Researcher: The target is bacterial 5-hydroxyisourate hydrolase.

Target sequence: MGLSTHILDLVTGMPAKGVKVSLSIDGEPAGESVTNDDGRCTDLLGARPLKAGVYRLVFHAGDYLGRSDEPPFFDVIPIDFTVTDTERHYHVPLLLSPFGYSTYRGS

Starting nanobody, numbered sequentially along the chain: QVQLQESGGGLVQAGGSLRLSCAASGSDSPILAMDWDRQAPGKQRELVATIDFNGIINYADSVKGRFTISRDNAKNTVYLQMNSLKPEDTAVYYCNAVYPDEDDDPVMYWGQGTQVTVSS

Predicted complex (target, then binder):
Amino acid sequence: MGLSTHILDLVTGMPAKGVKVSLSIDGEPAGESVTNDDGRCTDLLGARPLKAGVYRLVFHAGDYLGRSDEPPFFDVIPIDFTVTDTERHYHVPLLLSPFGYSTYRGS
Amino acid sequence: QVQLQESGGGLVQAGGSLRLSCAASGSDSPILAMDWDRQAPGKQRELVATIDFNGIINYADSVKGRFTISRDNAKNTVYLQMNSLKPEDTAVYYCNAVYPDEDDDPVMYWGQGTQVTVSS
């Protein structure tokens, strides 16, 4: 699979399980999945090869963060990135906190 | 091996201040985040403050306005300035660091903890 993600919950120190993640490419829906016990989505593209374009990953973090007594601050977290080299793997993890997040490109 | 060295804990009167430090070593990978947790006797461990590689900072509501997290990237060191301390702040304070693993997943490593005791 040419595209992967991983969510680390910085409050618990554990992977974030059960977060819906959706993918669009150049504005068109391309996939949807839910993070597993390891905080990963394994089927966003399925068996499809990468194509060049502007990719948007949307992490539907609100339901995950709302499992506390307080309403969550974040609802969805969109991350846009460009794929040009279709022969490489793109790993785009999320570091998640209740009032902040970060992402980076892995290898 | 990732190692985290906490310092700066101790006994202080209510209303006083302490500054905790934590130095991370043992990995050539860049640090993705550093944070402070605490655990009071009989309580669950809770996040106090975090700062990530982009400078995104989060505080627990119970410490907002009193505690300040900062870092020195050149030394891989995070600080927690604790002002206006209350007896409720008494806890073991743990430093944590997040590094990428061999798959570039973010993984958290925990320190040993330093005791902070606030007397009334």
């Amino acid at each position: 699979m040419g595209l992967s993600t991983h969510i680390l919950d910085l409050v618990t120190g554990m992977p974030a399980k059960g977060v819906k993640v959706s993918l669009s490419i150049d504005g068109e829906p391309a996939g949807e999945s839910v993070t597993n016990d390891d905080g990963r989505c394994t089927d966003l593209l399925g068996a499809r090869p990468l194509k060049a374009g502007v990719y948007r990953l949307v992490f539907h973090a609100g339901d995950y963060l709302g499992r506390s007594d307080e309403p969550p601050f974040f609802d969805v977290i969109p991350i846009d990135f460009t794929v040009t080299d279709t022969e490489r793997h793109y790993h785009v993890p999320l570091l998640l906190s209740p009032f902040g997040y970060s992402t980076y490109r892995g290898s | 091996q990732v190692q985290l060295q906490e310092s700066g804990g101790g006994l202080v009167q209510a209303g006083g201040s302490l500054r905790l430090s934590c130095a991370a070593s043992g990995s050539d990978s860049p640090i993705l985040a550093m944070d402070w947790d605490r655990q009071a006797p009989g309580k669950q461990r809770e996040l106090v403050a975090t700062i990530d590689f982009n400078g995104i900072i989060n505080y627990a509501d119970s410490v907002k306005g009193r505690f300040t997290i900062s870092r020195d990237n050149a030394k891989n060191t995070v600080y927690l300035q604790m002002n206006s301390l209350k007896p409720e702040d008494t806890a073991v304070y743990y430093c944590n660091a997040v590094y990428p693993d061999e798959d570039d997943d973010p993984v958290m490593y925990w320190g040993q903890g330093t005791q902070v005791t606030v007397s009334s």

Modeller: Every structure here is computed, and every effect on binding reflects a model's judgement of the interface rather than a measurement.

Researcher: The first trial swaps the binder's leucine 32 to asparagine, in CDR1. What happens?

Modeller: Predicted binding is essentially unchanged, so leucine stays. Either side chain rests against the target's Tyr104. Elsewhere, the binder's Ala33 and Phe53 lose some packing while its Leu47 and Val98 gain some, and these shifts may cancel.

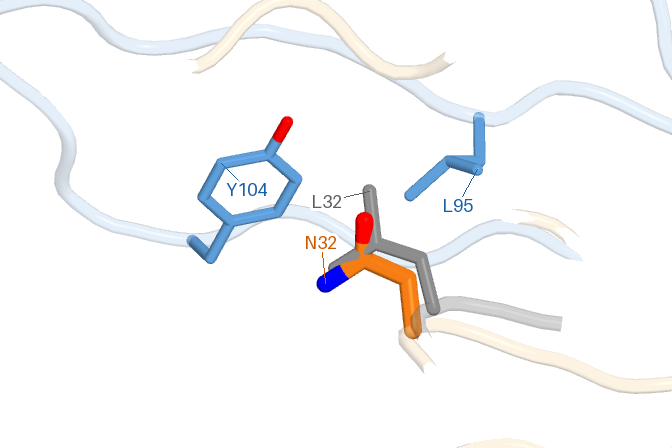
Leucine 32 to asparagine near the target's Leu95 and Tyr104, with the old side chain gray, the new one orange and target residues blue. In every panel, a dashed line is a polar contact in that particular model; the discussion ignores those that don't recur across predictions.

Researcher: What about aspartate 104 to serine, in CDR3?

Modeller: It comes out level in the prediction and is not kept. Serine gives up a hydrogen bond to the target's Ser107, but still bonds to that residue's backbone, lies against Gly106 and makes the main-chain hydrogen bond to Tyr104. The negative charge seems dispensable.

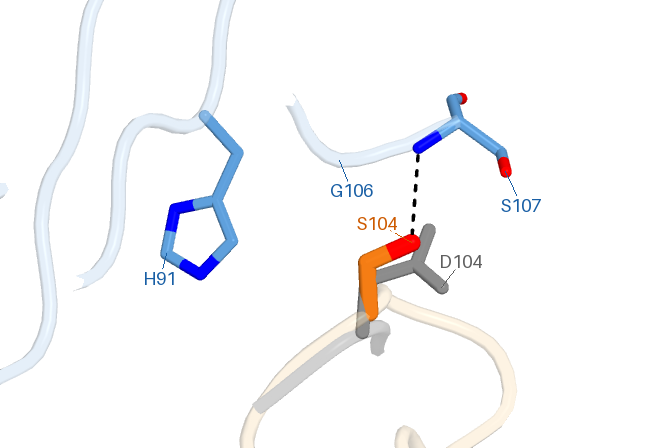
Aspartate 104 to serine, with the target's His91, Gly106 and Ser107.

Researcher: And isoleucine 56 to leucine, in CDR2?

Modeller: The score rates it about equal, so isoleucine remains. Leucine extends the contact from the target's Gly100 to Tyr101, but the binder's Ala33 and Asn58 lose packing, perhaps offsetting the gain.

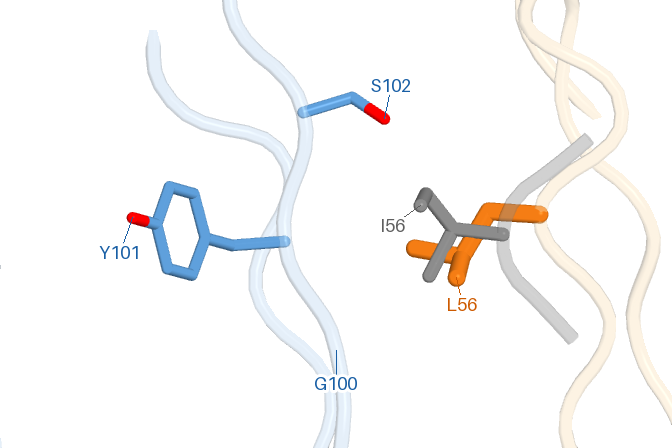
Isoleucine 56 to leucine, beside the target's Gly100, Tyr101 and Ser102.

Researcher: Nearby in CDR2, how does asparagine 58 to isoleucine fare?

Modeller: Predicted binding hardly moves, and the swap is dropped. Asparagine sits against the target's Ser97, and isoleucine also reaches Phe99. A hydrophobic side chain beside an aromatic ring looks reasonable, yet brings no evident advantage.

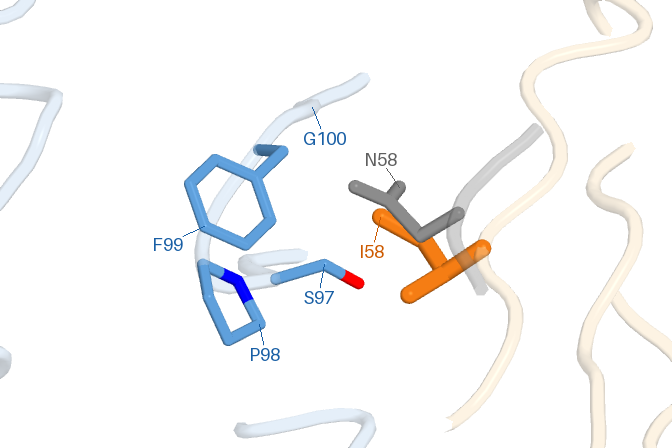
Asparagine 58 to isoleucine, with the target's Ser97, Pro98, Phe99 and Gly100.

Researcher: What if aspartate 104 to glycine removes that side chain altogether?

Modeller: It ties with the running best, still the starting design, and is not adopted. The contacts with the target's Gly106 and Ser107 disappear, while the binder's Asn58 now hydrogen-bonds to the target's Ser97. Aspartate, serine and glycine all make the main-chain bond to the target's Tyr104, which suggests the backbone matters most here.

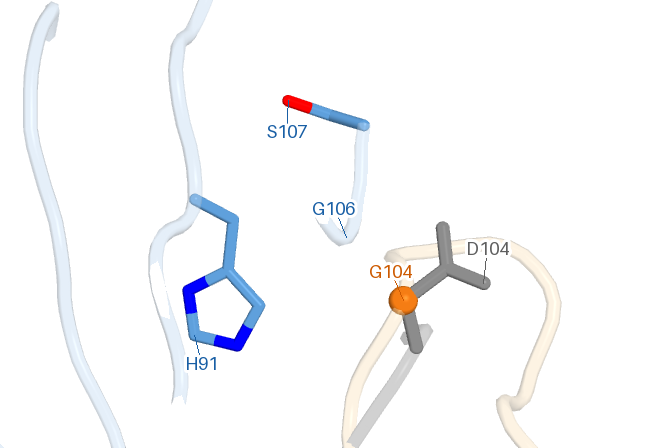
Aspartate 104 to glycine, near the target's His91, Gly106 and Ser107.

Researcher: What does phenylalanine 53 to histidine do in CDR2?

Modeller: It comes out ahead in the prediction and becomes the running best. Phenylalanine lies against the target's Leu95, Ser102 and Tyr104, whereas the smaller, more polar histidine only grazes Thr103 and Tyr104. The binder's Asp52 gains packing on the target's Ser102, but its Ala33, Ile56 and Asn58 each lose some. The loop may settle more comfortably, though the contacts don't really explain the gain.

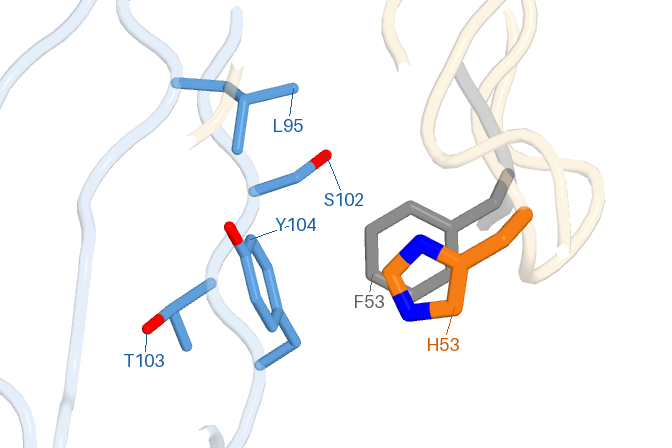
Phenylalanine 53 to histidine, among the target's Leu95, Ser102, Thr103 and Tyr104.

Researcher: With His53 in place, how is aspartate 105 to glutamine, in CDR3?

Modeller: That is expected to be a weaker binder, so aspartate stays. It forms a salt bridge with the target's Arg40 and a hydrogen bond to His91, while lying against His6. The longer, neutral glutamine touches His6 and Arg40 but makes neither polar interaction, which probably accounts for the drop.

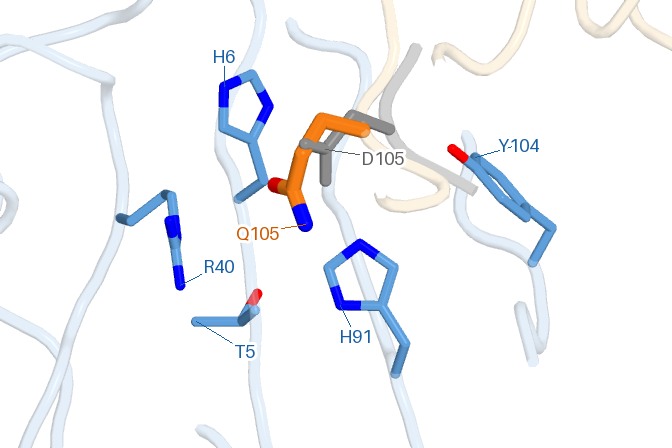
Aspartate 105 to glutamine, with the target's Thr5, His6, Arg40, His91 and Tyr104.

Researcher: And aspartate 105 to valine?

Modeller: Predicted binding is sharply reduced, and the swap is discarded. Valine keeps only the contact with the target's His6, and a hydrogen bond regained between the binder's Asp104 and the target's Ser107 does not compensate. Both replacements lose the salt bridge and the bond to His91. Valine may do worse because it also puts a nonpolar group in polar surroundings.

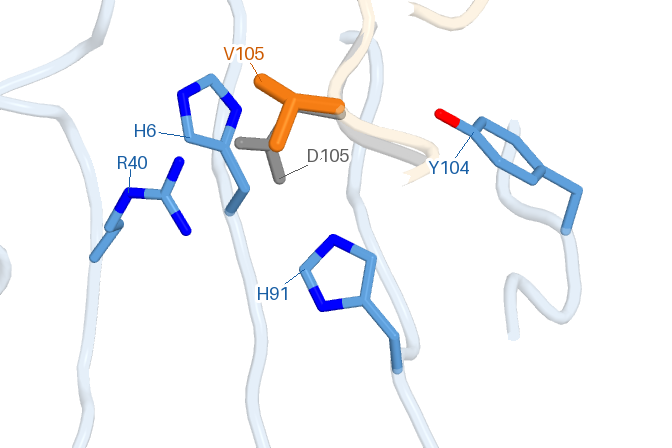
Aspartate 105 to valine, with the target's His6, Arg40, His91 and Tyr104.

Researcher: How does asparagine 58 to isoleucine behave now that the binder carries His53?

Modeller: This time it is inferior by the score, so asparagine is retained. Asparagine now lies against the target's Phe99, and isoleucine adds Gly100. The added contact doesn't explain the decline. Since the same swap is neutral alongside Phe53, its effect seems to depend on how the rest of CDR2 sits.

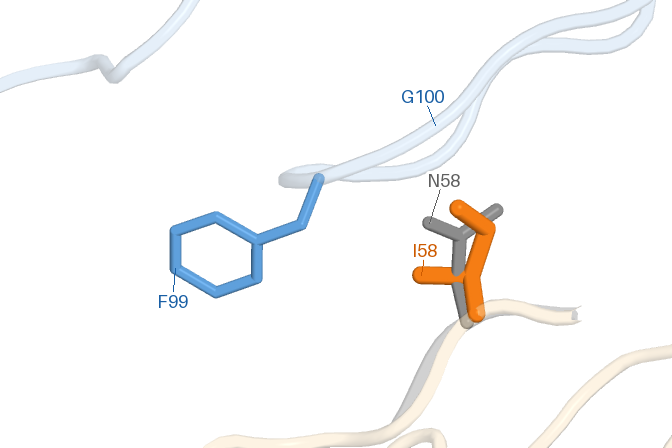
Asparagine 58 to isoleucine, beside the target's Phe99 and Gly100.

Researcher: What about aspartate 103 to asparagine, in CDR3?

Modeller: Predicted binding is about the same, and aspartate remains. It just brushes the target's His91, while asparagine brushes His91 and Arg40. Unlike the charge on the binder's Asp105, this one has no firm partner, which may be why it is expendable.

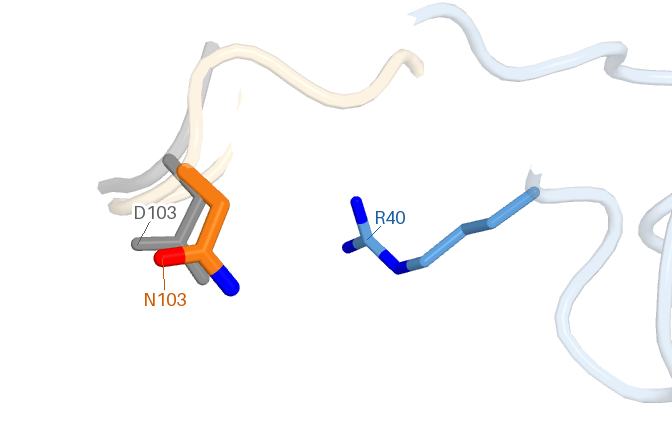
Aspartate 103 to asparagine, near the target's Arg40.

Researcher: Further along CDR3, what comes of methionine 108 to alanine?

Modeller: It comes out behind in the prediction and is set aside. Methionine reaches the target's Leu10 and Gly13, but alanine reaches only Gly13. Losing Leu10 is the likely cost, even though the binder's Asp104 recovers a hydrogen bond to the target's Ser107.

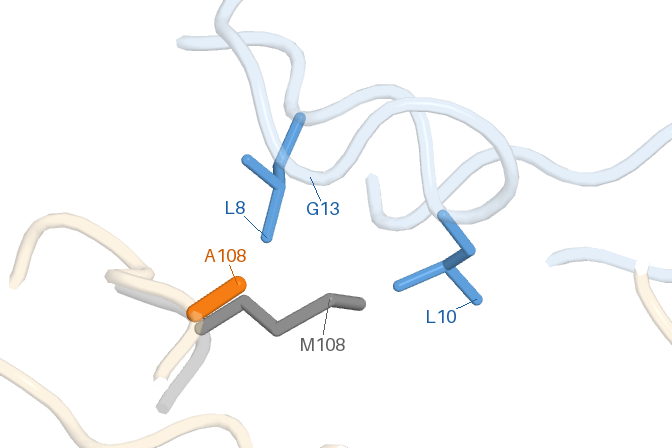
Methionine 108 to alanine, with the target's Leu8, Leu10 and Gly13.

Researcher: And tyrosine 59 to threonine, in CDR2?

Modeller: The score finds little difference, so tyrosine stays. It only skims the target's Phe99, and threonine makes no consistent contact. The position appears peripheral.

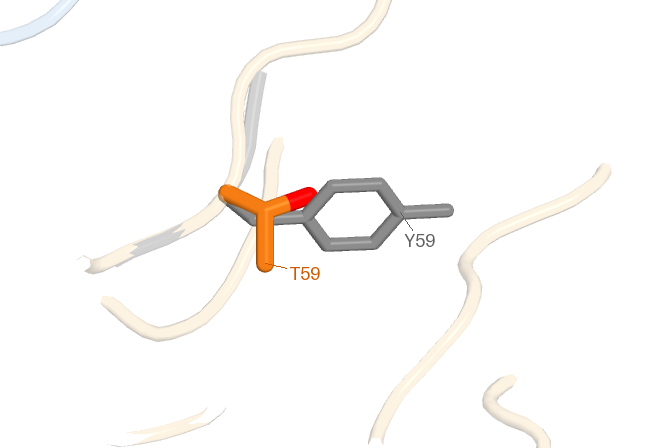
Tyrosine 59 to threonine, with no target residue close enough to be drawn.

Researcher: What happens with valine 98 to threonine, in CDR3?

Modeller: It is expected to be a much weaker binder, and valine is kept. Valine packs against the target's Leu8, whereas threonine only lightly touches Leu8, Leu10 and Leu95. The two are similar in shape, but threonine has a hydroxyl in place of a methyl. Taking that hydroxyl from water and setting it among leucines is probably costly.

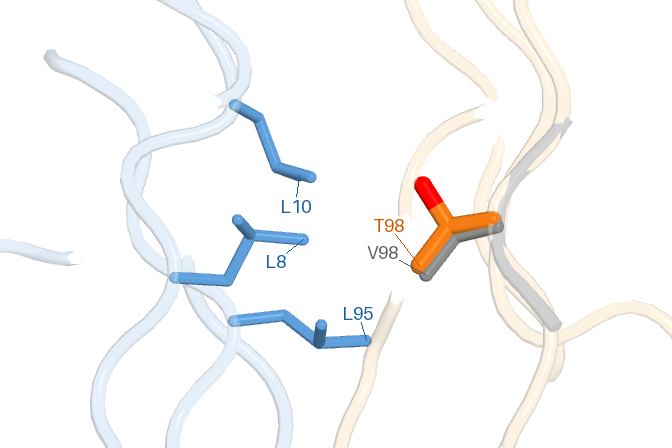
Valine 98 to threonine, among the target's Leu8, Leu10 and Leu95.

Researcher: How about aspartate 35 to leucine, in CDR1?

Modeller: Predicted binding is improved, making this the running best, with His53 and Leu35. Aspartate scarcely reaches the target's Leu10, while leucine packs against it. The gain plausibly comes both from hydrophobic contact and from removing a charge beside a nonpolar surface.

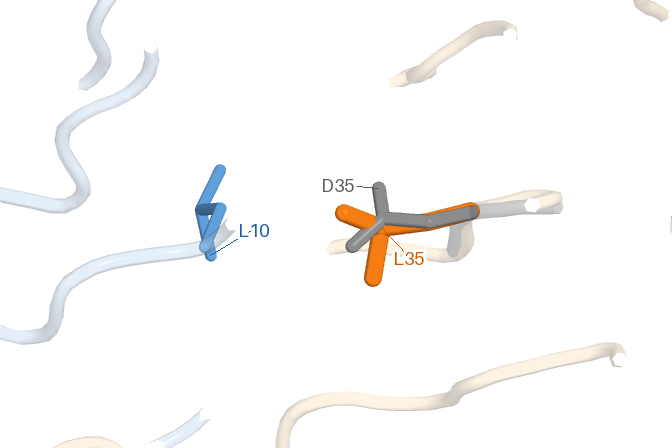
Aspartate 35 to leucine, next to the target's Leu10.

Researcher: On that design, what does methionine 108 to lysine do?

Modeller: It comes out even in the prediction, so methionine stays. Lysine keeps the contact with the target's Gly13 and trades packing on Leu10 for a hydrogen bond to its backbone. The binder's Pro106 gains contact with the target's Tyr104, while its Trp110 loses Gly13. Taken with the alanine trial, this suggests position 108 needs enough length to engage Leu10 in either way.

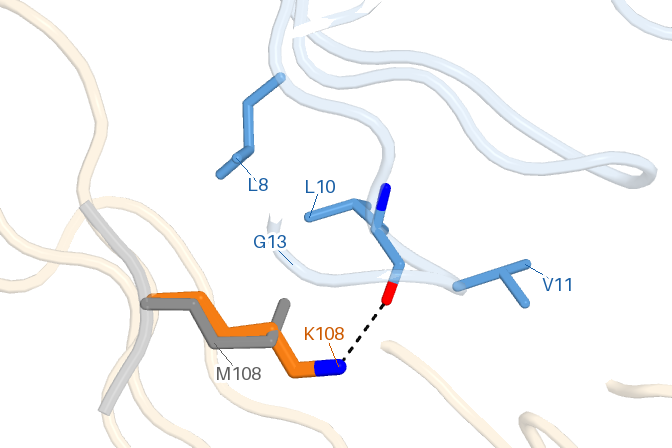
Methionine 108 to lysine, with the target's Leu8, Leu10, Val11 and Gly13.

Researcher: And alanine 33 to leucine, in CDR1?

Modeller: It is superior by the score and becomes the running best. Alanine makes only glancing contact with the target's Leu95, whereas leucine packs on both Leu10 and Leu95. The larger side chain probably fills space over that hydrophobic patch.

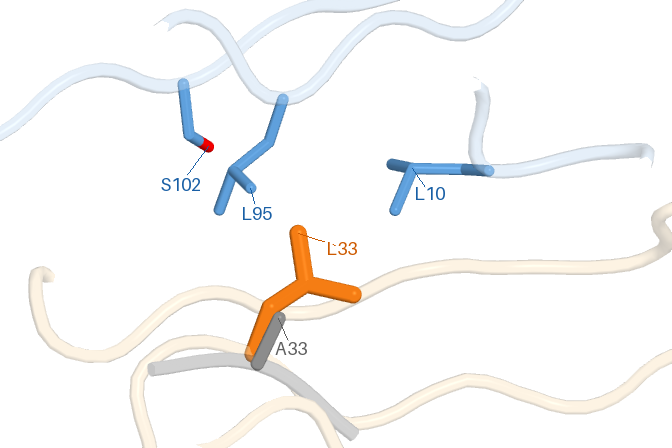
Alanine 33 to leucine, with the target's Leu10, Leu95 and Ser102.

Researcher: Which design is best overall?

Modeller: The one combining phenylalanine 53 to histidine, aspartate 35 to leucine and alanine 33 to leucine. It is expected to be a much stronger binder than the start, and its interface is predicted with confidence.

Final sequence: QVQLQESGGGLVQAGGSLRLSCAASGSDSPILLMLWDRQAPGKQRELVATIDHNGIINYADSVKGRFTISRDNAKNTVYLQMNSLKPEDTAVYYCNAVYPDEDDDPVMYWGQGTQVTVSS

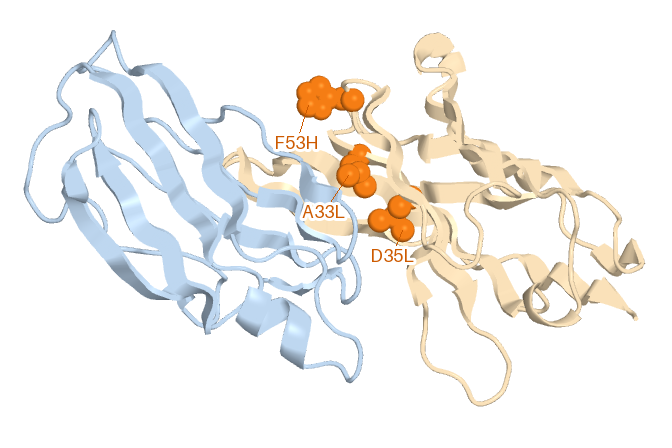
The whole final complex, with the target pale blue, the binder pale orange and side chains that differ from the start as orange spheres.

Researcher: So what does this target want from a binder?

Modeller: The predictions favor nonpolar cover over the target's Leu8, Leu10 and Leu95, supplied by the binder's Leu33, Leu35 and Val98. The binder's Pro106 also packs there, though no trial tests it. Beside that patch, they favor aspartate at binder position 105, paired with the target's Arg40 and His91, and a long side chain at 108, methionine or lysine, reaching the target's Leu10. Histidine is preferred to phenylalanine at 53, for unclear reasons.

Binder position 104 seems to contribute mainly through its backbone, and 32, 56, 59 and 103 tolerate the swaps tried. The predictions argue against a polar group at 98, an aspartate at 35, losing the charge at 105, shortening 108, and isoleucine at 58 alongside His53.